The most distinctive residue of this site is a lysine that stands among acidic neighbours on one helix of the target, a cytosolic protein. The starting design, an 89-residue minibinder, surrounds it with both greasy and polar side chains.

Target sequence: MEKHNLLNEFPEYQEKIYHLKTENNHFKKLISEYDEIEHQIHRINIGEEVMIDEAFKELKLKMIHIKDEIFNMLKA

Starting design: GARRLRRRLRNFKRIYGQLRELAGRIAARLSPKNRRRFERLMGKQMKKVEAVIGRAEATGDLAEFSRLLDEIVAILERQQVLSAAAAHQ

The predicted pose of the binder on its target:
Amino acid sequence: MEKHNLLNEFPEYQEKIYHLKTENNHFKKLISEYDEIEHQIHRINIGEEVMIDEAFKELKLKMIHIKDEIFNMLKA
Amino acid sequence: GARRLRRRLRNFKRIYGQLRELAGRIAARLSPKNRRRFERLMGKQMKKVEAVIGRAEATGDLAEFSRLLDEIVAILERQQVLSAAAAHQ
């Protein structure tokens, strides 16, 4: 589902996302981190995982950082 | 106790600093019109956070600080959606 969420957010970059995932190890790592954090936030939101307040804010902040870097690479 | 409260307060202050830095990076990449709009909204929230730090230190109640940080996160999340939608053009 991780692929669907990123593609929904950046639909005009579908070809470039595919290209970067296959040719850029840093981008591939960013996508992997995006997917892991998205799943973790989802589990917290539906009550399957517990996280203290500070840590959850840090997790969301990290996701914002990752999305920002992905977007910058897509625009480049 | 009081030591646990101080640690949590330091953590919230650190998170706020990171959010401020990230907000600045996002603002720098916006058009002048969108930057002014974003900075006005973010600035109002940051003033609220900065005012709450003293109250949290005095009362030991972190609830308002936590809520205001969540509001800053939401503003950043919304700006990322708006930026992605603008690129859809």

All structures and binding effects here are computed predictions, not experimental findings.

That lysine is the target's K57, and its acidic neighbours are D53, E54 and E58. Farther along, the target exposes hydrophobic L61 and I64, then K67, D68 and F71, with a loop carrying E9, F10 and E12 nearby. The binder covers this surface with its first and third helices. Every substitution is made in the binder, and each mutant is built from and compared with the current lead, initially the starting design.

## Mutant 1

The substitutions are F12→H, Q80→N, A84→R and H88→F, and the predicted hold on the target is looser. R84 gains a salt bridge to target E9, and F88 keeps contact with target E12. However, H12 no longer reaches target K57, and the shorter N80 loses glutamine's hydrogen bond to the backbone of target I64. These losses may outweigh the new charge pair.

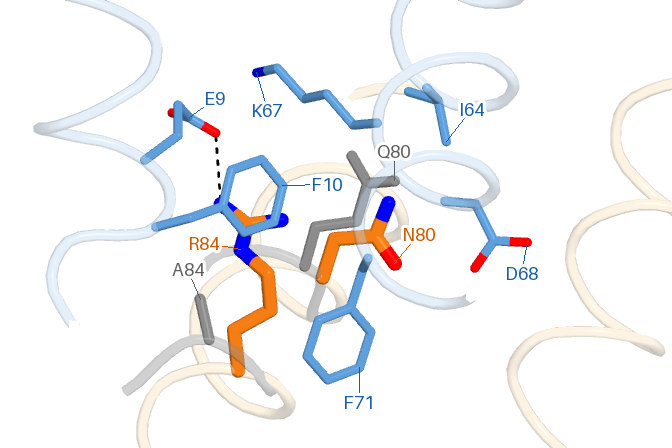
A84→R and Q80→N near target E9, F10, I64 and F71, with old side chains in gray, new ones in orange and target residues in blue. Dashes in these pictures mark polar contacts in a single prediction; the text follows the consensus of the predictions, so the two can differ.

## Mutant 2

The model estimates that Q18→S with L76→Q greatly diminishes binding. In the lead, Q18 rests against target L61 and L76 against target I64. The mutant cannot be placed reliably, so its contacts are unknown, but a shorter side chain and a more polar one plausibly cover this hydrophobic patch poorly.

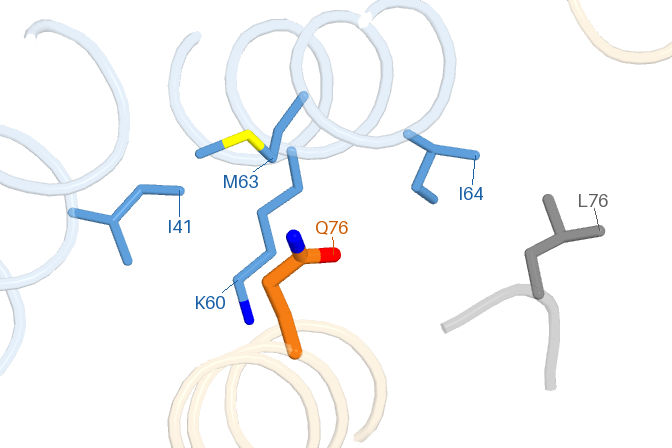
L76→Q near target K60, M63 and I64, with the mutant overlaid on the lead's pose.

## Mutant 3

I15→G, Q18→F, L22→S and I26→Q are evaluated together, and the prediction is strongly unfavorable. No dependable binding arrangement emerges. Glycine removes the side chain that lies across target E54, K57 and E58, and it tends to destabilize helices. Serine is also small for covering target I64 and H65 as L22 does. Either could contribute.

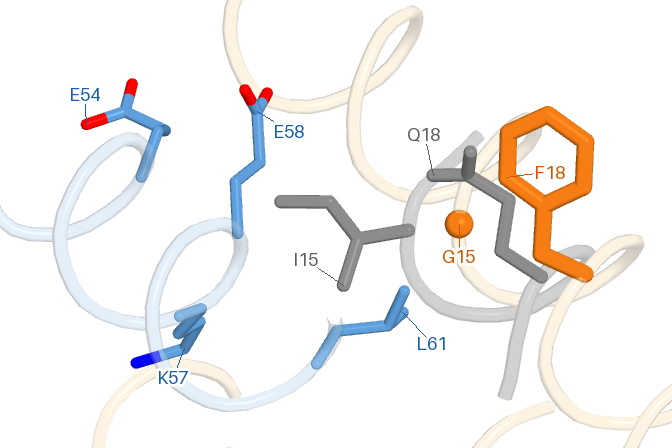
I15→G and Q18→F near target E54, K57, E58 and L61, with the mutant overlaid on the lead's pose.

## Mutant 4

Should the binder carry F12→H, S66→A, Q80→I and V81→K, its affinity is expected to fall. H12 again misses target K57, A66 lacks the hydroxyl that bonds to target D53 and K57, and I80 cannot hydrogen-bond to the backbone of target I64. K81 adds hydrogen bonds to the backbone of target N8 and E9, apparently too little to compensate.

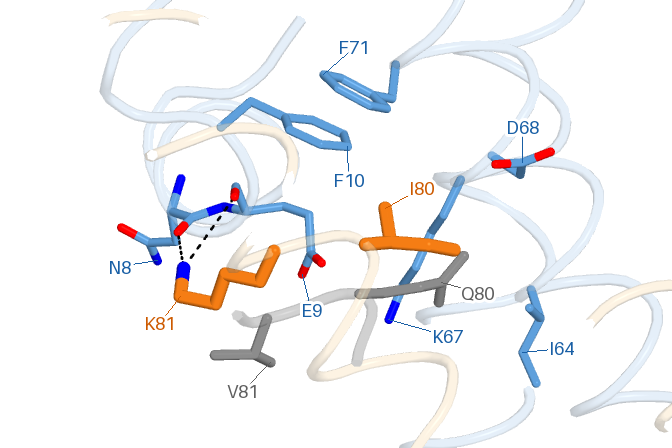
Q80→I and V81→K near target N8, E9, F10, K67 and D68.

## Mutant 5

After R8→K and L76→Y, predicted binding is on par with that of the current lead. K8 still touches target E54 but loses the salt bridge, while Y76 takes over leucine's contact with target I64. Both positions seem to allow some variation, although opposing effects could be cancelling. Neither substitution is kept.

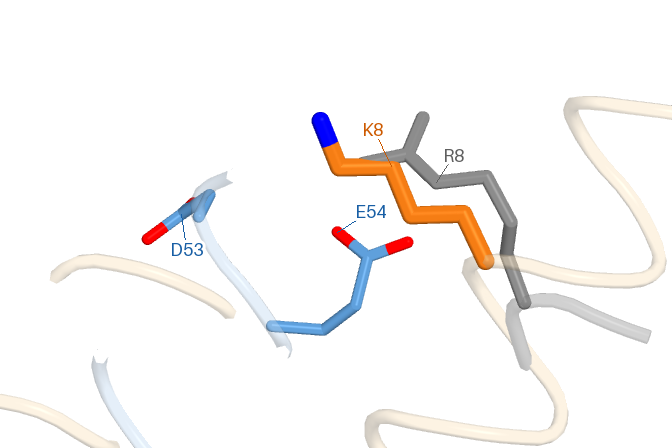
R8→K beside target D53 and E54.

## Mutant 6

Following D70→N and A84→P, the target is predicted to be bound less well than by the current lead. N70 relieves the like-charge approach to target D53, but reduces the salt bridge with target K57 to a hydrogen bond. P84 adds target F71 to its contact with F10, yet proline lacks the backbone NH that a helix needs. Either cost could explain the decline.

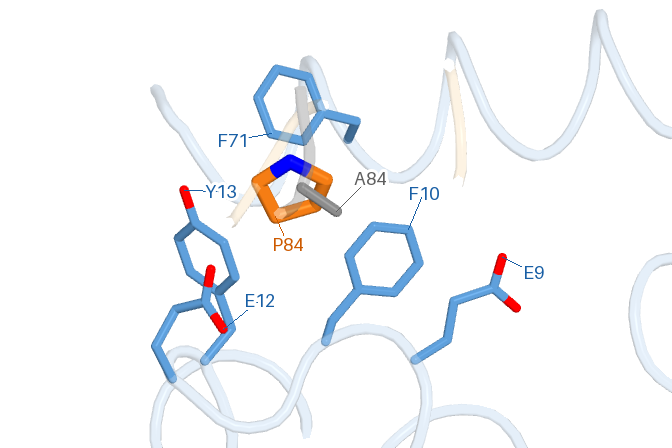
A84→P near target E9, F10 and F71.

## Mutant 7

Here the substitutions are Q18→M and E77→K, and the modelled grip loosens. M18 still meets target L61 and K77 still meets target I64, so the contacts do not explain the result. One possibility is that a positive charge at 77 sits uncomfortably near the target's K60 and K67.

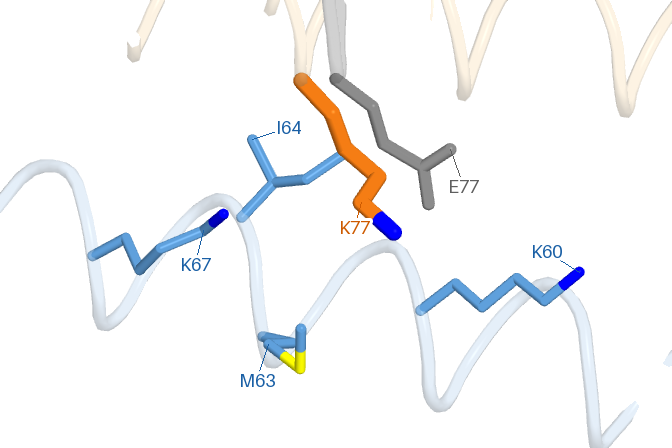
E77→K near target K60, I64 and K67.

## Mutant 8

By the model's estimate, F12→D, I26→Y, R29→K and S66→Q sharply reduce binding. The mutant's placement is too uncertain to read. Aspartate at 12 would replace an aromatic ring with a negative charge beside target D53 and E54, and glutamine may be too long to reproduce the hydrogen bonds of S66.

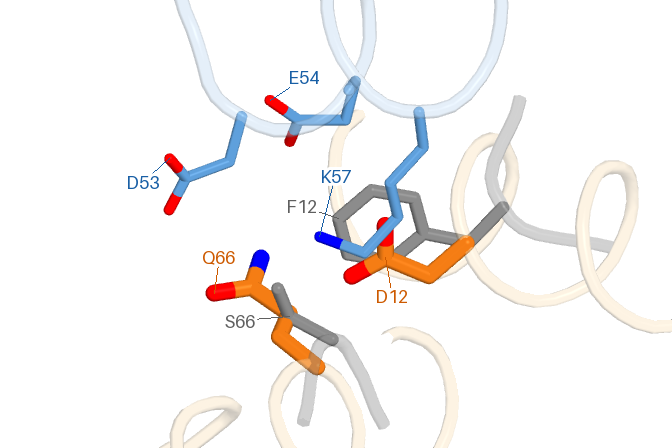
S66→Q and F12→D near target D53, E54 and K57.

## Mutant 9

For Q80→E with S83→T, the computed verdict is strongly unfavorable. T83 keeps serine's contact with target F71. E80 stays against target K67 but loses I64, including the backbone hydrogen bond. Glutamate has almost the shape of glutamine but no amide hydrogen to donate, and it brings negative charge near target D68, making it the likelier cause.

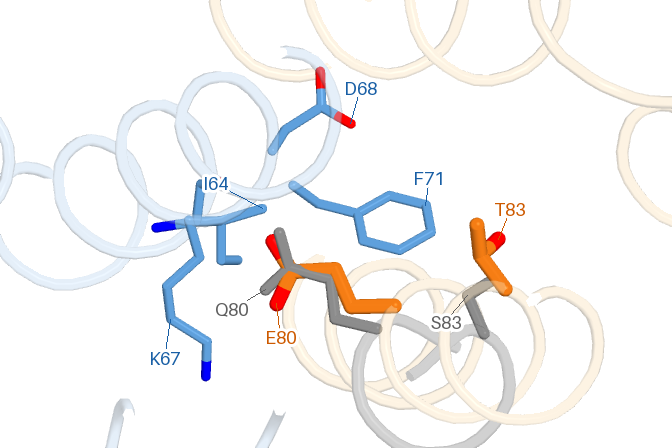
Q80→E and S83→T near target I64, K67, D68 and F71.

## Mutant 10

With L19→Y and E77→Y, the binder's affinity is expected to drop. Y19 keeps target L61 and adds a hydrogen bond to the backbone of target K57, while Y77 extends from target I64 to K67. These gains leave the decline unexplained, a reminder that more contact need not mean a better fit.

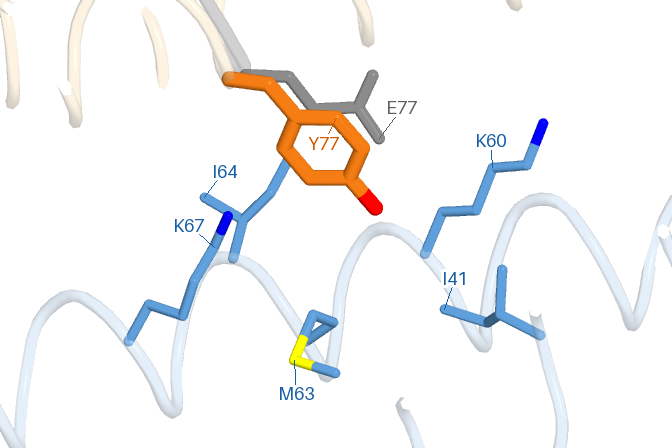
E77→Y near target K60, I64 and K67.

## Mutant 11

After F12→Y, R29→K, A84→K and H88→F, predicted binding is better than that of the current lead. Y12 preserves the ring's contacts with target E54 and K57 and adds a hydrogen bond to target D53. K84 forms a salt bridge and a backbone hydrogen bond with target E9 while lying against F10 and F71. F88 meets target Y13 as well as E12. K29, meanwhile, gives up arginine's salt bridge to target D68.

Mutant 1 also has a positive charge at 84 and phenylalanine at 88, so those features evidently do not guarantee a gain. No single substitution can be credited, and all four pass into the new lead.

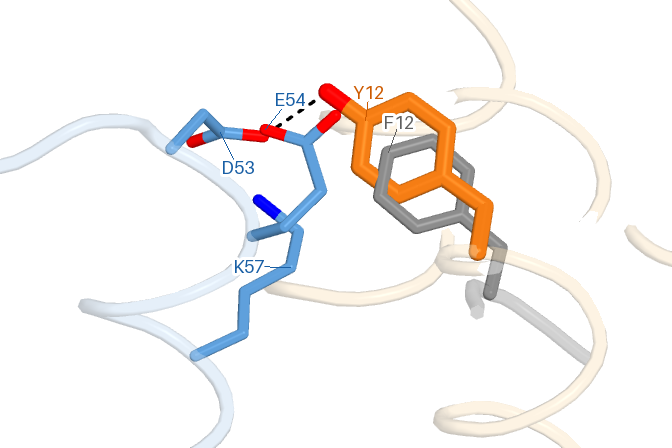
F12→Y beside target D53, E54 and K57.

## Mutant 12

Following L22→K and F88→W, the target is predicted to be bound better than by the current lead. K22 keeps leucine's contacts with target I64 and H65, adds L61, and forms a salt bridge with D68, the partner that position 29 has released. Lysine plausibly suits this spot because its carbon chain covers hydrophobic surface while its tip reaches the acid. W88 retains target E12 but loses Y13, and its own contribution is unclear. Both substitutions are carried forward.

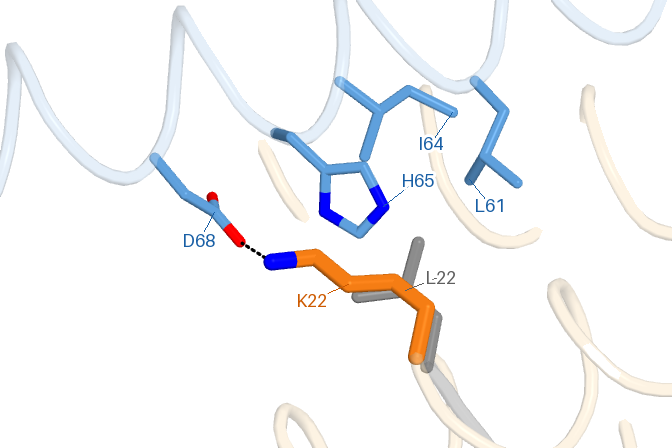
L22→K near target L61, I64, H65 and D68.

## Mutant 13

The substitutions are R14→Y, K29→S, S83→I and W88→N, and the predicted hold is much looser. No trustworthy complex is obtained. Tyrosine cannot replace the salt bridge from R14 to target E58, and asparagine offers target E12 far less surface than tryptophan. In the lead, K29 and S83 only graze the target, so their roles are harder to judge.

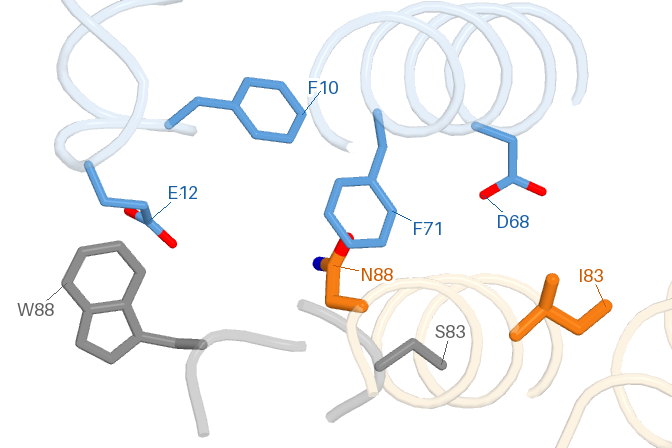
W88→N and S83→I near target F10, E12 and F71, with the mutant overlaid on the lead's pose.

## Mutant 14

The model estimates that Y12→R, R14→K, V73→E and S83→L weaken binding severely, and it finds no convincing arrangement. On paper, R12 could pair with target D53 or E54, and E73 with target K60. But they replace a ring and a valine that lie against the target's lysines, and those close fits may matter more than matching charges.

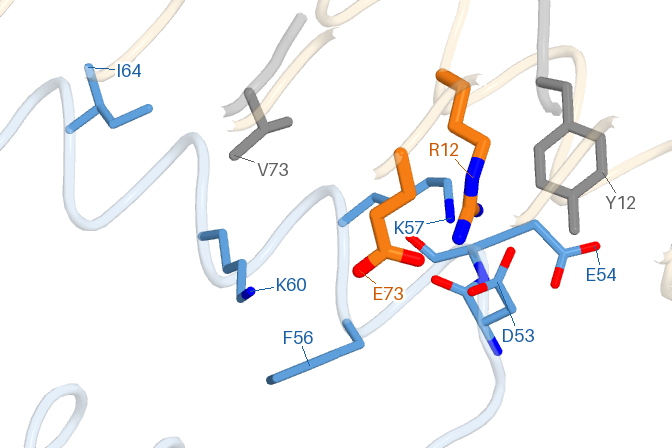
Y12→R and V73→E near target D53, E54, K57 and K60, with the mutant overlaid on the lead's pose.

## Mutant 15

L19→Y and D70→M are assessed together, and the prediction is highly unfavorable. The mutant's position on the target is unresolved. Methionine cannot form the salt bridge that D70 makes with target K57, a bridge also lost in mutant 6. However, tyrosine in place of L19, beside target L61, also accompanies a decline in mutant 10, so both remain suspects.

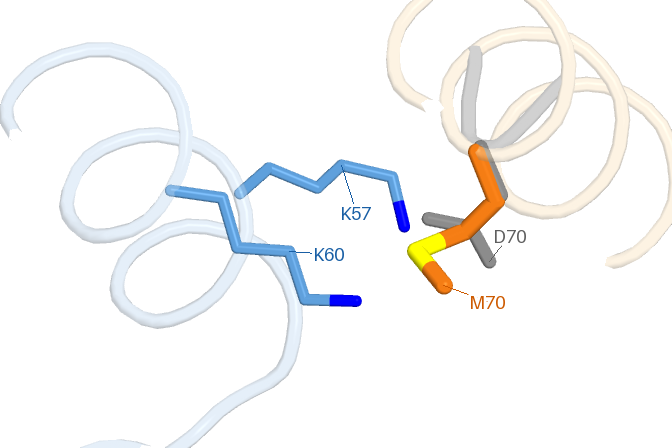
D70→M near target K57 and K60, with the mutant overlaid on the lead's pose.

## Mutant 16

Should the binder carry S66→K and E77→K, its affinity is expected to fall steeply. Although no reliable contacts are available, K66 would put a long, positive side chain where a small hydroxyl bonds to target D53 and K57. K77 repeats the charge reversal of mutant 7, next to target I64. Repulsion from the target's lysines is plausible at both positions.

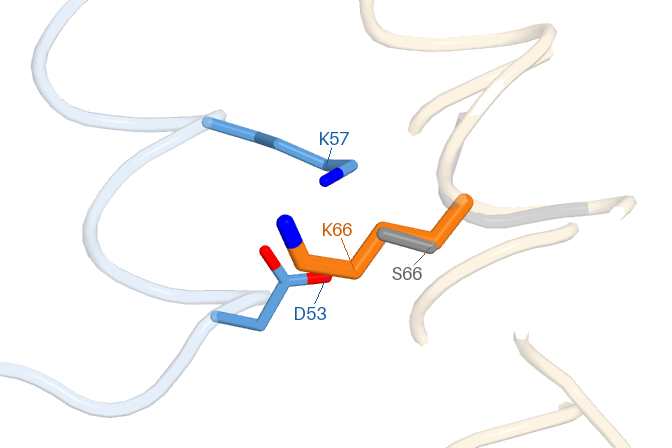
S66→K beside target D53 and K57, with the mutant overlaid on the lead's pose.

## Mutant 17

After Y12→H and W88→K, predicted binding is worse than that of the current lead. H12 retains only target E54, losing K57 and the hydrogen bond to D53, so its smaller ring appears too short for this spot. K88 touches target E12 but forms no salt bridge in exchange for the lost tryptophan ring.

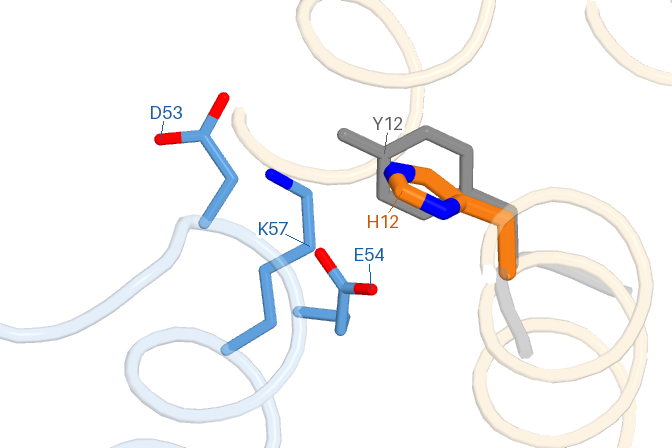
Y12→H beside target D53, E54 and K57.

## Mutant 18

Following K22→L, I26→M, L69→Y and L76→I, the target is predicted to be bound far less well. L22 keeps lysine's other contacts but loses the salt bridge to target D68, and M26 makes no lasting contact. Y69 and I76 still meet target K57 and I64, respectively, but V73 loses target K60 and Q80 no longer lies against I64. The altered shapes may unsettle the third helix.

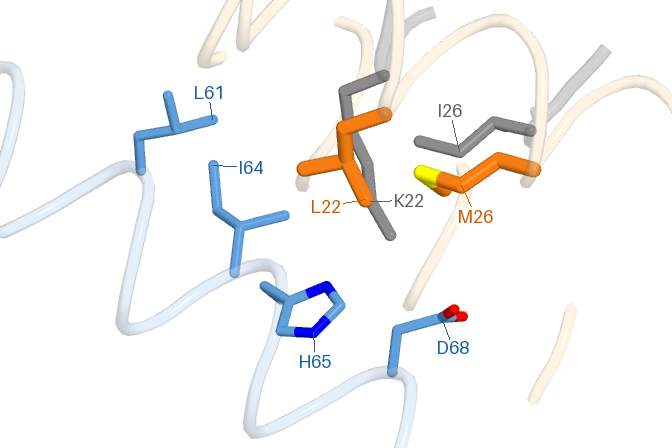
K22→L and I26→M near target L61, I64, H65 and D68.

## Mutant 19

The substitutions are K22→L and W88→K, and the modelled hold is looser. L22 keeps target I64 and H65 but loses L61 and the salt bridge to D68. K88 again touches target E12 without pairing with its charge. The result fits a useful role for K22, although the change at 88 could also account for it.

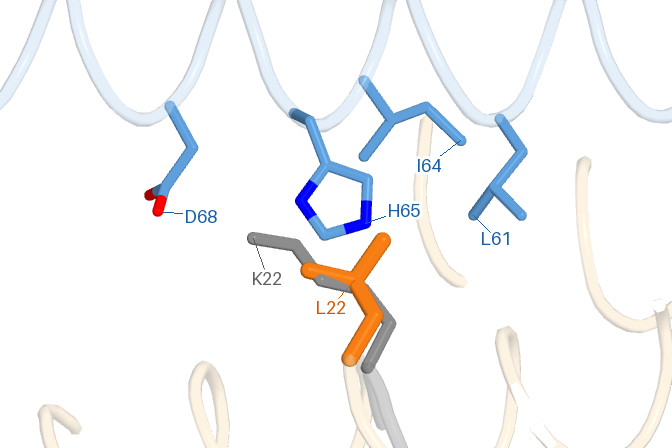
K22→L near target L61, I64, H65 and D68.

## What the target wants

The best design overall is mutant 12, predicted to bind better than the starting design. It carries F12→Y, L22→K, R29→K, A84→K and H88→W.

Final design: GARRLRRRLRNYKRIYGQLREKAGRIAAKLSPKNRRRFERLMGKQMKKVEAVIGRAEATGDLAEFSRLLDEIVAILERQQVLSKAAAWQ

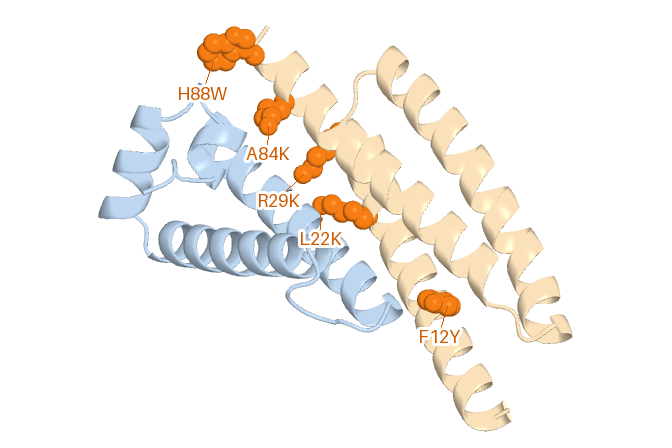
The whole final complex, with the target in pale blue, the binder in pale orange and side chains that differ from the start as orange spheres.

Around target K57, the predictions favor a binder with tyrosine at 12, covering the lysine and bonding to target D53, along with a small hydroxyl at 66 and an acid at 70. The binder's I15 and L69 supply hydrophobic contact, and its R8 and R14 pair with target E54 and E58.

Along the target's K60, L61 and I64, the favored design keeps Q18, L19, V73 and L76, with glutamine at 80 to bond to the target backbone. Lysines at 22 and 84 both combine contact with hydrophobic residues and a salt bridge, to target D68 and E9 respectively. An aromatic ring at 88 lies against target E12.

The predictions argue against histidine or charged residues at 12, lysine at 77 or 88, tyrosine at 19, stripping side chains from the hydrophobic middle, and replacing S66, D70 or Q80. Since substitutions always come in groups here, each of these preferences is an inference. Overall, the predictions favor adding polar bonds at the edges of the site while preserving the close fit around target K57 and I64.